Target: putative pterin-4-alpha-carbinolamine dehydratase from Alphaproteobacteria.

Target sequence: MPDIAAAMLQGWSAQTGPREALSKTFTFASFADAIQWMVQIAAEADRLDHHPEWFNVYDRVEVCLTTHDAGGVTTLDLALARFMDAAFSK

Starting nanobody, numbered sequentially rather than by an antibody scheme: QVQLVESGGGLVQTGGSLRLSCAASGRTDRINYMGWFRQAPGKEREFVSSITWLSGRTFYANSVKGRFTISRDNAKNTVYLQMNSLKAEDTAVYYCAANTNGNVPNDDLEGYDYWGQGTQVTVSS

In silico complex, binder last:
Amino acid sequence: MPDIAAAMLQGWSAQTGPREALSKTFTFASFADAIQWMVQIAAEADRLDHHPEWFNVYDRVEVCLTTHDAGGVTTLDLALARFMDAAFSK
Amino acid sequence: QVQLVESGGGLVQTGGSLRLSCAASGRTDRINYMGWFRQAPGKEREFVSSITWLSGRTFYANSVKGRFTISRDNAKNTVYLQMNSLKAEDTAVYYCAANTNGNVPNDDLEGYDYWGQGTQVTVSS
């Protein structure tokens, strides 16, 4: 499932262990841009009631999407991944 | 401006183990993920394993899952590939690689902009 989900997206990698997940690193021009993007994603995550695991260091945000109670990747992960990509491209 | 140096290759019998190392230097603060690829004679270079730099999430080709383990030592800027239960088909030159420009899947060869010189692994019966 995760490798099919990754194929439907741009730049996302399928993780099969220890838990199924989608992973992508976003690089921004500045820390402020990274934070602004994360704030935009946070609003959508709350709307979906589905939230990412992510690390921010300076201009980079390393994202992992998985559905914890499903133990893997679901359509909610895909929806959030698409939103992240759309918000990044703007 | 990332330099990668592999080590640990050699000759080993089927069923044996080897541990490869890749020491990164230079602008290592720019690394998003590092990976291992391999190339057997007459074949195309293929993905083996990768690890994300910040969180340490790991990825494996199906052919090596359960036998190979990628890890990193943050203090040494070094990535390791522990190869167990080696088979003849694992014989290849193994290359360490790094991505610094993002936006490409970490199992995609085209996403890696820095490469090491390669280290030979030979598995004999």

All structures and outcomes below were computed, not measured in experiments.

## Design 1: positions 55 and 59

With serine 55 to alanine and phenylalanine 59 to leucine, both in CDR2, predicted binding trailed that of the starting nanobody, which remained the baseline. Binder Ser55 had hydrogen-bonded to target Glu62 and rested against target Phe55, while binder Phe59 had covered target Ala14, Gln15 and Ser23. The variant could not be placed reliably, so the loss of a hydroxyl and an aromatic ring was only a possible explanation.

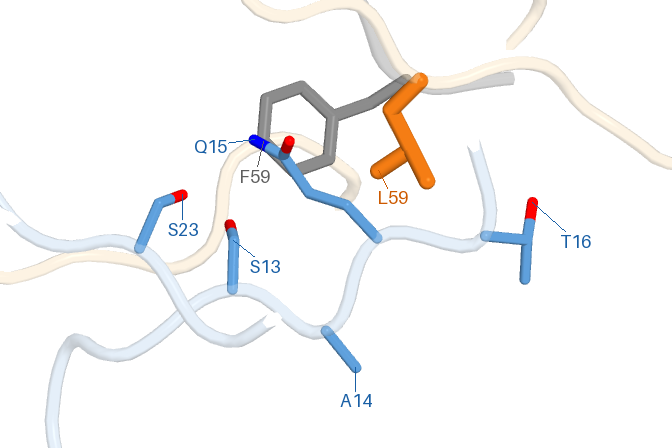
Phenylalanine 59 to leucine, with the old side chain in gray, the new one in orange, and target Ser13, Ala14, Gln15, Thr16 and Ser23 in blue. These views use one predicted model apiece and draw its polar contacts as dashes; the discussion ignores those that don't recur across predictions.

## Design 2: positions 30 and 103

Arginine 30 to tyrosine in CDR1 and asparagine 103 to aspartate in CDR3 registered a drop in predicted affinity. Binder Arg30 had formed a salt bridge with target Asp59, which a neutral tyrosine could not reproduce. Binder Asn103 had only grazed the target. No dependable model of the complex emerged, and the edits were dropped.

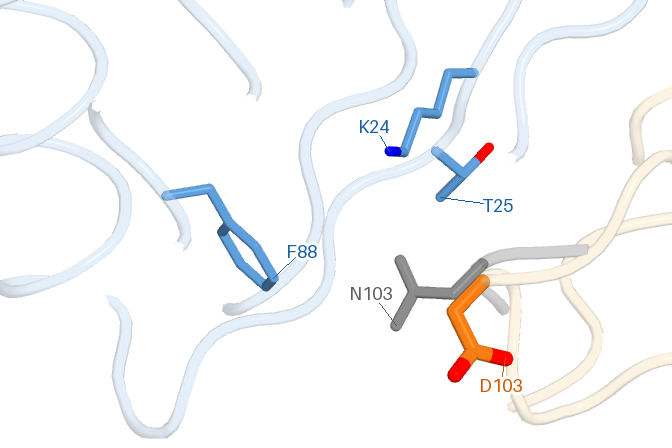
Asparagine 103 to aspartate, overlaid on the earlier design's pose, with target Lys24, Thr25 and Phe88.

## Design 3: positions 31 and 32

Isoleucine 31 to glutamine and asparagine 32 to aspartate, set against the baseline, gave weaker predicted binding. Both original CDR1 residues had hydrogen-bonded to target Arg60, Ile31 through its backbone, and Asn32 had also leaned on target Thr25. An aspartate near an arginine might have seemed favorable, but the variant's position was too uncertain to show any pairing.

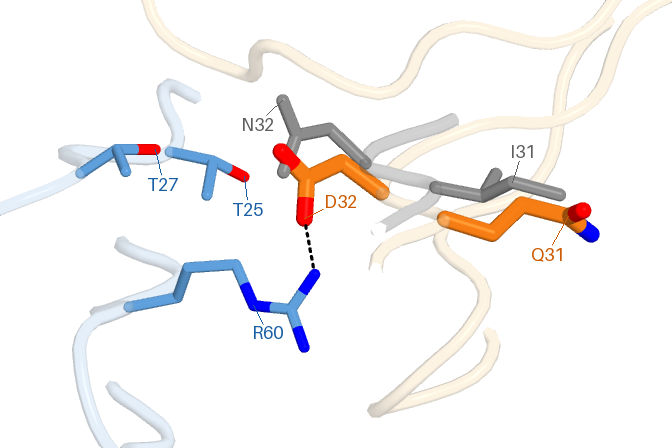
Isoleucine 31 to glutamine and asparagine 32 to aspartate, with target Thr25, Thr27 and Arg60.

## Design 4: positions 29 and 105

After aspartate 29 to glutamate in CDR1 and proline 105 to glutamate in CDR3, modelled engagement of the target waned. Binder Asp29 had bonded to target Arg60 through its backbone, and binder Pro105 had sat against target Gly11. Replacing a rigid ring with a flexible, charged chain may have loosened CDR3, though there was no trustworthy structure to check.

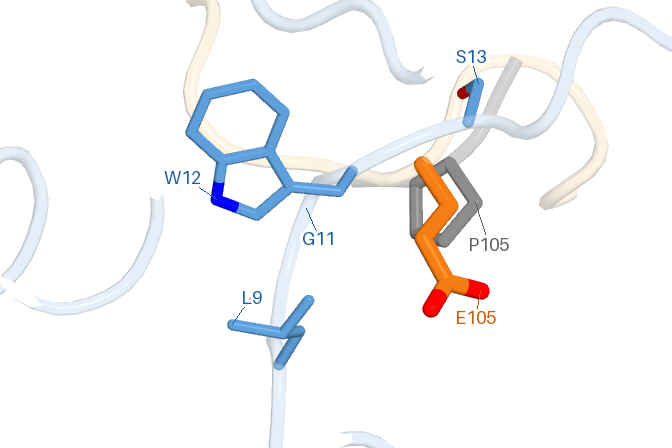
Proline 105 to glutamate, with target Leu9, Gly11, Trp12 and Ser13.

## Design 5: positions 55 and 57

Next came serine 55 to methionine and arginine 57 to leucine in CDR2, which greatly improved predicted binding. Binder Met55 gave up serine's side-chain hydrogen bond to target Glu62 but kept the backbone one, and it spread across target Glu53, Trp54, Phe55, Glu62 and Cys64. Binder Leu57 stayed against target Cys64, losing arginine's salt bridge to target Glu53 and its contact with target Gln15. Burying more of these strands under nonpolar side chains probably outweighed the lost polar bonds. This became the baseline.

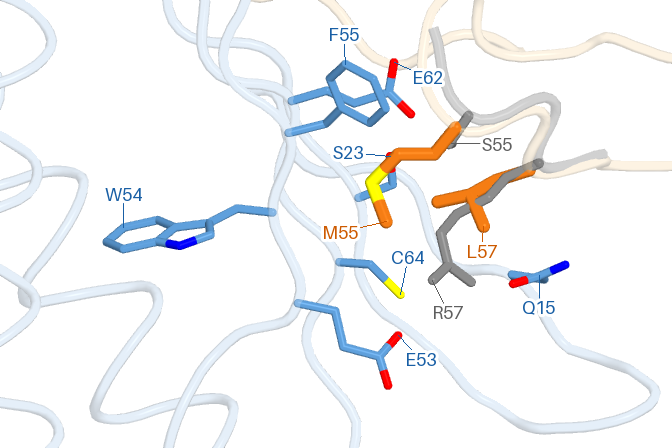
Serine 55 to methionine and arginine 57 to leucine, with target Gln15, Glu53, Trp54, Phe55, Glu62 and Cys64.

## Design 6: positions 56 and 104

With glycine 56 to histidine in CDR2 and valine 104 to leucine in CDR3, predicted binding surpassed that of the baseline. Before and after, binder residue 56 only brushed target Glu62, and binder residue 104 only brushed target Gly11, so the contacts did not explain the gain. Both edits were carried forward.

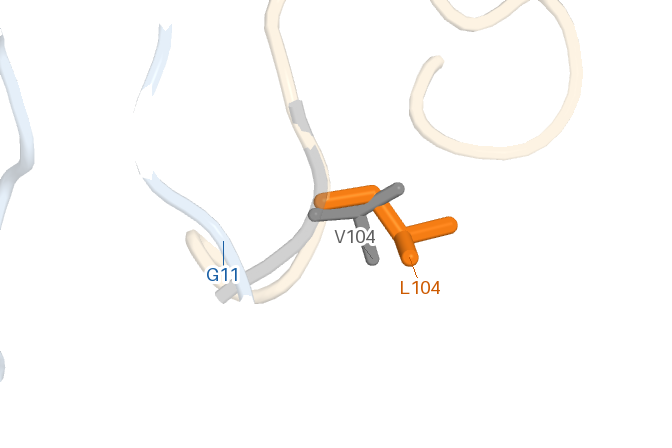
Valine 104 to leucine, with target Gly11.

## Design 7: positions 32 and 55

Asparagine 32 to isoleucine and methionine 55 to serine sent predicted affinity sharply down. Binder Ile32 still met target Thr25 but could not hydrogen-bond to target Arg60. Binder Ser55 regained its side-chain bond to target Glu62 at the cost of methionine's broad packing. Either loss could have mattered, and design 6 remained the baseline.

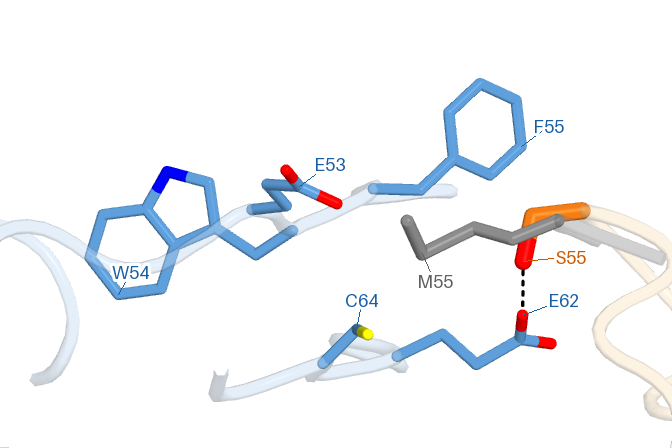
Methionine 55 to serine, with target Glu53, Trp54, Phe55, Glu62 and Cys64.

## Design 8: positions 29 and 102

Aspartate 29 to glutamate and glycine 102 to alanine, compared with the baseline, were about equivalent in predicted binding. Binder Glu29 kept the backbone bond to target Arg60, and Ala102 in CDR3 lost only a glancing contact with target Thr25. Neither edit was kept. The result hinted that the proline edit had been the problem in design 4, although the baseline differed.

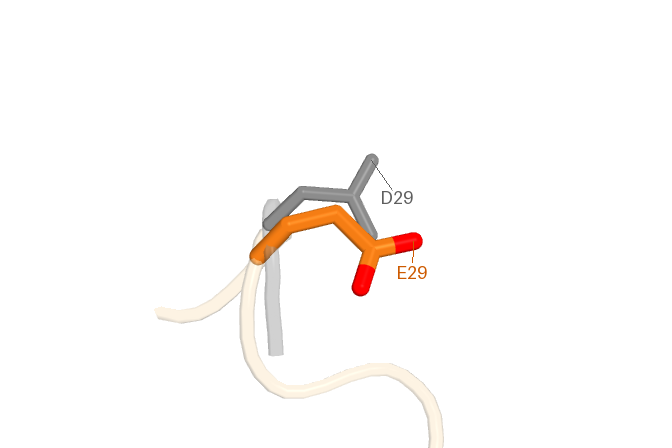
Aspartate 29 to glutamate, with no target residue near enough to draw.

## Design 9: positions 57 and 105

Following leucine 57 to isoleucine and proline 105 to threonine, modelled engagement weakened. Binder Ile57 kept its contact with target Cys64 and added target Gln15. Binder Thr105 merely skimmed target Gly11, Trp12 and Ser13, whereas proline had fitted against Gly11. Glycine leaves the backbone exposed, and a proline ring may have suited that surface better.

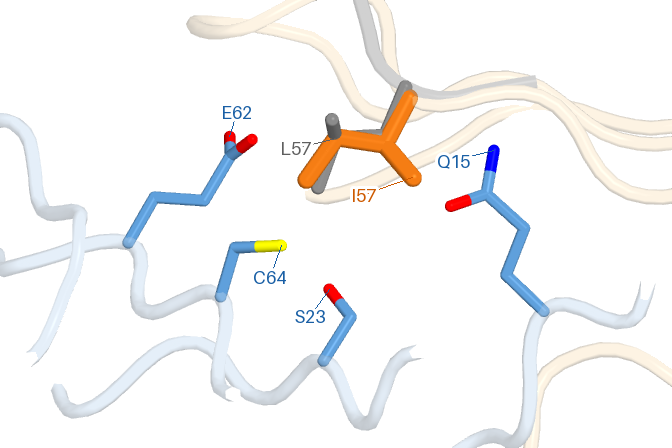
Leucine 57 to isoleucine, with target Gln15, Ser23, Glu62 and Cys64.

## Design 10: positions 53 and 54

The next pair, tryptophan 53 to phenylalanine and leucine 54 to tryptophan in CDR2, made predicted binding much worse. Binder residue 53 had little contact in either form. Binder Trp54 still lay on target Phe55 and Val57 and kept its backbone bond to target Glu62, but no longer packed against that residue. Elsewhere, binder Ile31 lost its bond to target Arg60, while binder Asn103 gained a backbone bond to target Thr25. The bulkier ring at 54 may have shifted how the loops sat.

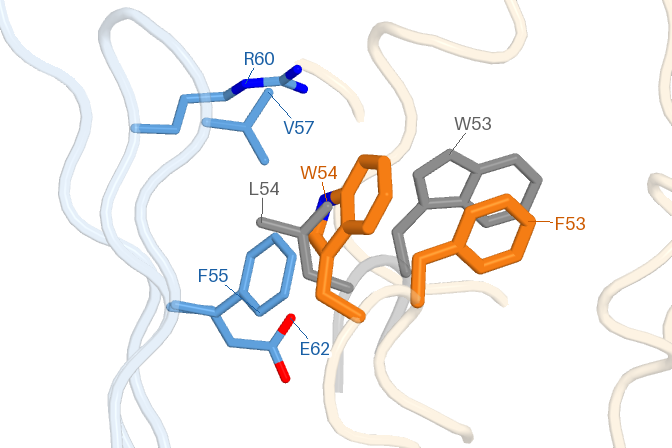
Tryptophan 53 to phenylalanine and leucine 54 to tryptophan, with target Phe55, Val57, Arg60 and Glu62.

## Design 11: positions 32 and 52

With asparagine 32 to aspartate and threonine 52 to serine, predicted binding fell short of the baseline. Binder Asp32 turned the hydrogen bond with target Arg60 into a salt bridge, and binder Tyr33 gained bonds to target Ser23 and Thr25. In CDR2, Ser52 still bonded to target Glu62 but lost threonine's packing there. Framework Lys65 now touched target Thr16 without hydrogen-bonding to it. The new polar contacts may not have repaid these losses and the cost of stripping water from a charge.

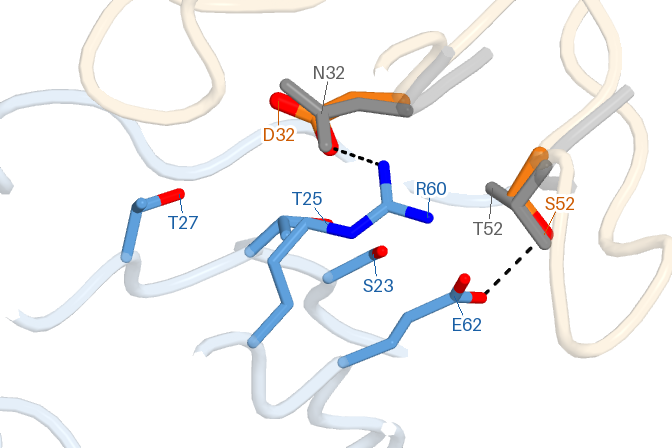
Asparagine 32 to aspartate and threonine 52 to serine, with target Ser23, Thr25, Thr27, Arg60 and Glu62.

## Design 12: positions 55 and 103

Methionine 55 to glutamine and asparagine 103 to tyrosine registered a steep fall in predicted affinity. No reliable binding arrangement was found. Glutamine is about as long as methionine, but its polar amide may have been a poor match for the patch around target Trp54, Phe55 and Cys64. Binder Asn103 had only skirted target Gly11, though a large ring there could also have interfered.

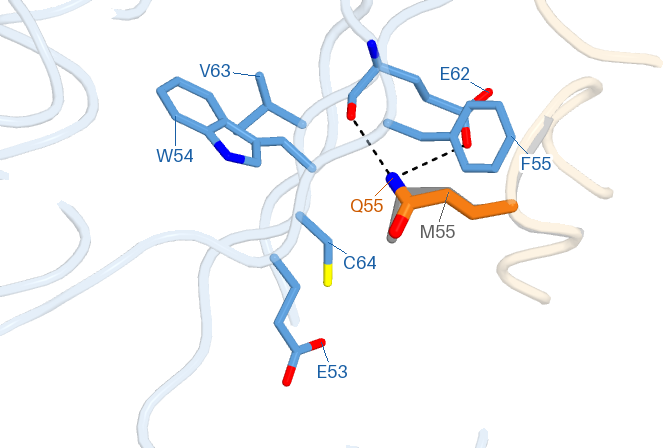
Methionine 55 to glutamine, with target Glu53, Trp54, Phe55, Glu62, Val63 and Cys64.

## Design 13: positions 29 and 32

Aspartate 29 to asparagine and asparagine 32 to leucine, relative to the baseline, were predicted to bind more weakly. Binder Asn29 preserved the backbone bond to target Arg60. Binder Leu32 lay against target Thr25, Thr27 and Arg60 but lacked asparagine's hydrogen bond, suggesting that wider nonpolar contact was a poor substitute on this polar surface.

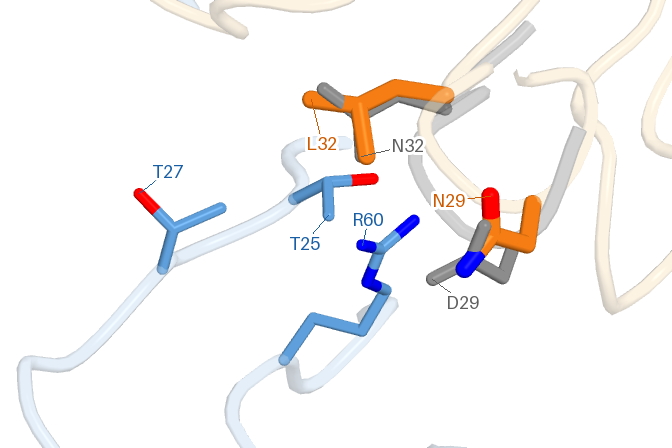
Aspartate 29 to asparagine and asparagine 32 to leucine, with target Thr25, Thr27 and Arg60.

## Design 14: positions 31 and 58

After isoleucine 31 to tyrosine and threonine 58 to serine, modelled engagement declined steeply. Binder Tyr31 retained the backbone bond to target Arg60. In CDR2, Ser58 lost the backbone bond that threonine had made to target Gln15, while binder Lys65 gained packing against target Thr16. These modest changes did not readily explain so large a drop, though the two beta-branched residues may have helped shape their loops.

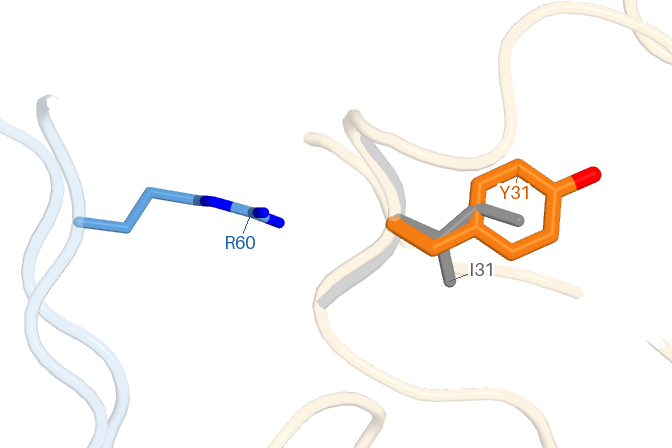
Isoleucine 31 to tyrosine, with target Arg60.

## Design 15: positions 29 and 31

Then came aspartate 29 to tyrosine and isoleucine 31 to asparagine, which worsened predicted binding. Both binder positions kept their backbone hydrogen bonds to target Arg60, so the contacts left the decline unexplained.

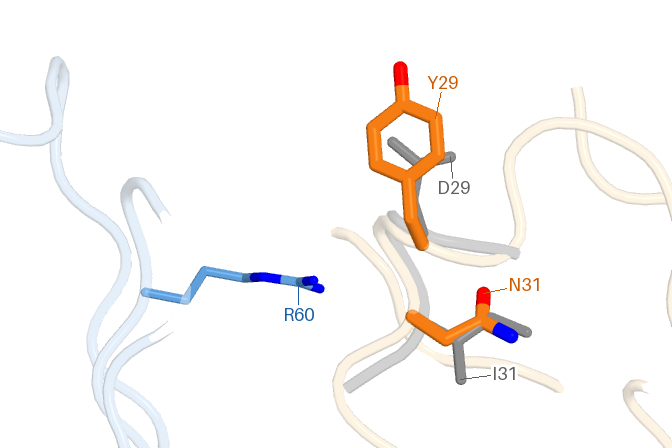
Aspartate 29 to tyrosine and isoleucine 31 to asparagine, with target Arg60.

## Design 16: positions 59 and 106

With phenylalanine 59 to asparagine and asparagine 106 to lysine, predicted binding lagged behind the baseline. Binder Asn59 traded ring packing on target Ser13, Ala14 and Gln15 for hydrogen bonds to target Thr16 and the Ala14 backbone. In CDR3, Lys106 bonded to target Ser13 and Ser23 but lost the backbone bond to Ser13. Binder Asn103 gained contacts with target Lys24 and Thr25, while binder Lys65 lost its bond to target Thr16 and binder Pro105 its packing on target Gly11. The added polar contacts apparently did not cover the losses.

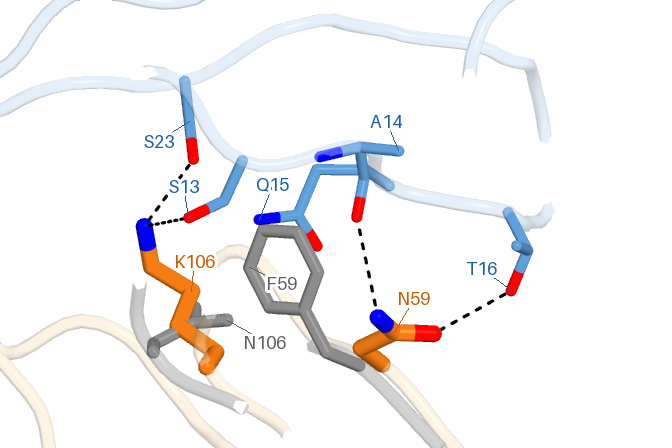
Phenylalanine 59 to asparagine and asparagine 106 to lysine, with target Ser13, Ala14, Gln15, Thr16 and Ser23.

## Design 17: positions 57 and 102

Leucine 57 to tyrosine and glycine 102 to arginine sent predicted affinity up. Binder Tyr57 stayed against target Cys64 and added a hydrogen bond to target Glu53, while binder Arg102 made no lasting contact. Binder Met55 exchanged target Cys64 for Val63, and binder Asn103 gained a bond to target Lys24. Binder Thr58 lost its bond to target Gln15, and binder Pro105 its packing on target Gly11. Tyrosine's ability both to pack and to bond offered a plausible reason, but neither edit was tested alone. This became the baseline.

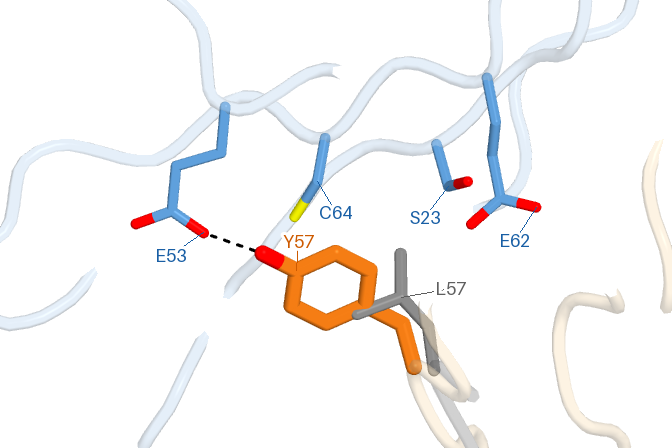
Leucine 57 to tyrosine, with target Ser23, Glu53, Glu62 and Cys64.

## Design 18: positions 30 and 103

Arginine 30 to serine and asparagine 103 to lysine, against that baseline, gave far weaker predicted binding. Binder Arg30 had paired with target Asp59 despite lying near the like charge of target Arg60, and binder Asn103 had bonded to target Lys24. The edits removed the salt-bridging group and may have set two lysines against each other, but the variant's placement was too uncertain to tell.

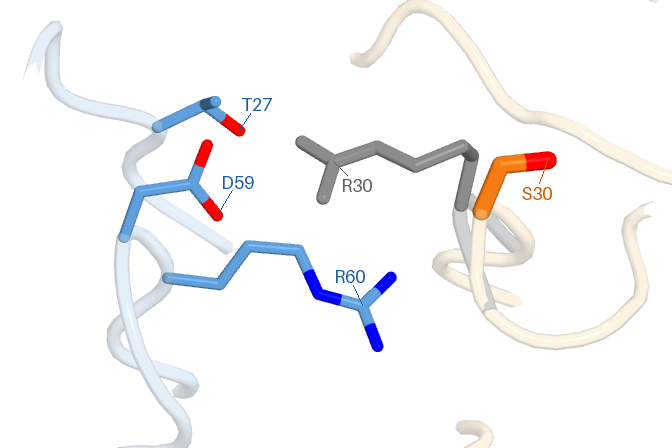
Arginine 30 to serine, with target Thr27, Asp59 and Arg60.

## Design 19: positions 32 and 57

Following asparagine 32 to leucine and tyrosine 57 to phenylalanine, modelled engagement fell sharply. Binder Leu32 rested on target Thr25 and Arg60, and binder Phe57 on target Gln15 and Cys64, but their hydrogen bonds to target Arg60 and Glu53 were gone. Binder Pro105 regained target Gly11, whereas binder Asn103 lost its bond to target Lys24, and binder Met55 and Asn106 lost packing on target Val63 and Ser13, respectively. The amide, the hydroxyl or both probably mattered.

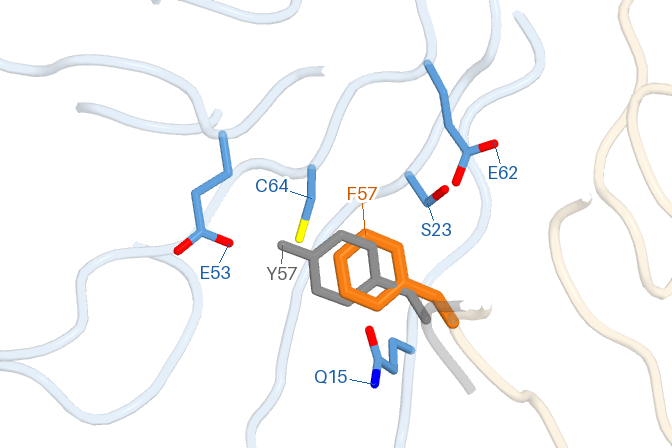
Tyrosine 57 to phenylalanine, with target Gln15, Ser23, Glu53, Glu62 and Cys64.

## Final design

Design 17 was the best overall, carrying Met55, His56, Tyr57, Arg102 and Leu104. It was predicted to bind far better than the starting nanobody, with moderate confidence in the modelled interface.

Final sequence: QVQLVESGGGLVQTGGSLRLSCAASGRTDRINYMGWFRQAPGKEREFVSSITWLMHYTFYANSVKGRFTISRDNAKNTVYLQMNSLKAEDTAVYYCAANTNRNLPNDDLEGYDYWGQGTQVTVSS

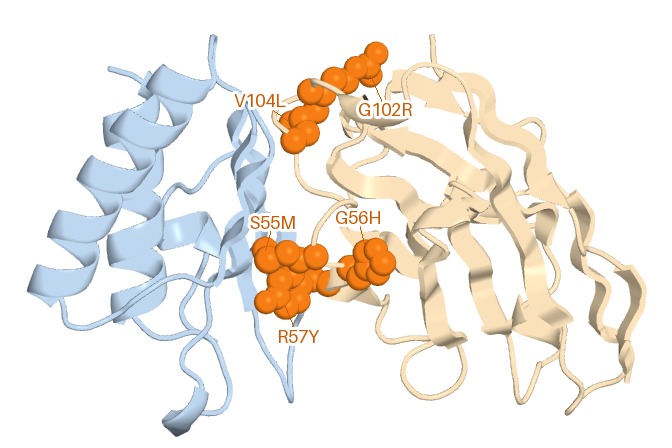
The final complex, with the target in pale blue, the binder in pale orange and the side chains that differ from the start as orange spheres.

## What the predictions favored

CDR2 carried the core of the interface. The predictions favored a long nonpolar methionine at binder position 55, over target Trp54 and Phe55, and a tyrosine at binder position 57, able to cover target Cys64 while bonding to Glu53. Binder Thr52 and the backbone of residues 53 to 55 held target Glu62, with binder Leu54 and Phe59 adding hydrophobic packing.

Around that core, the preferred binder residues were mostly polar: a positive Arg30 for target Asp59, Lys65 for target Thr16, and neutral asparagines at 32, 103 and 106 for target Arg60, Lys24 and Ser13. Binder His56, Arg102 and Leu104 arrived in improved designs but had no clear role in contact.

Because every edit came paired with another, lessons about single binder positions remained inferences. The predictions disfavored designs with a small or polar residue at 55, a bulky ring at 54, or an aliphatic or acidic residue at 32, as well as those that replaced Arg30, Ile31, Phe59, Asn103 or Pro105. They also argued against giving up established packing merely to add a hydrogen bond or salt bridge.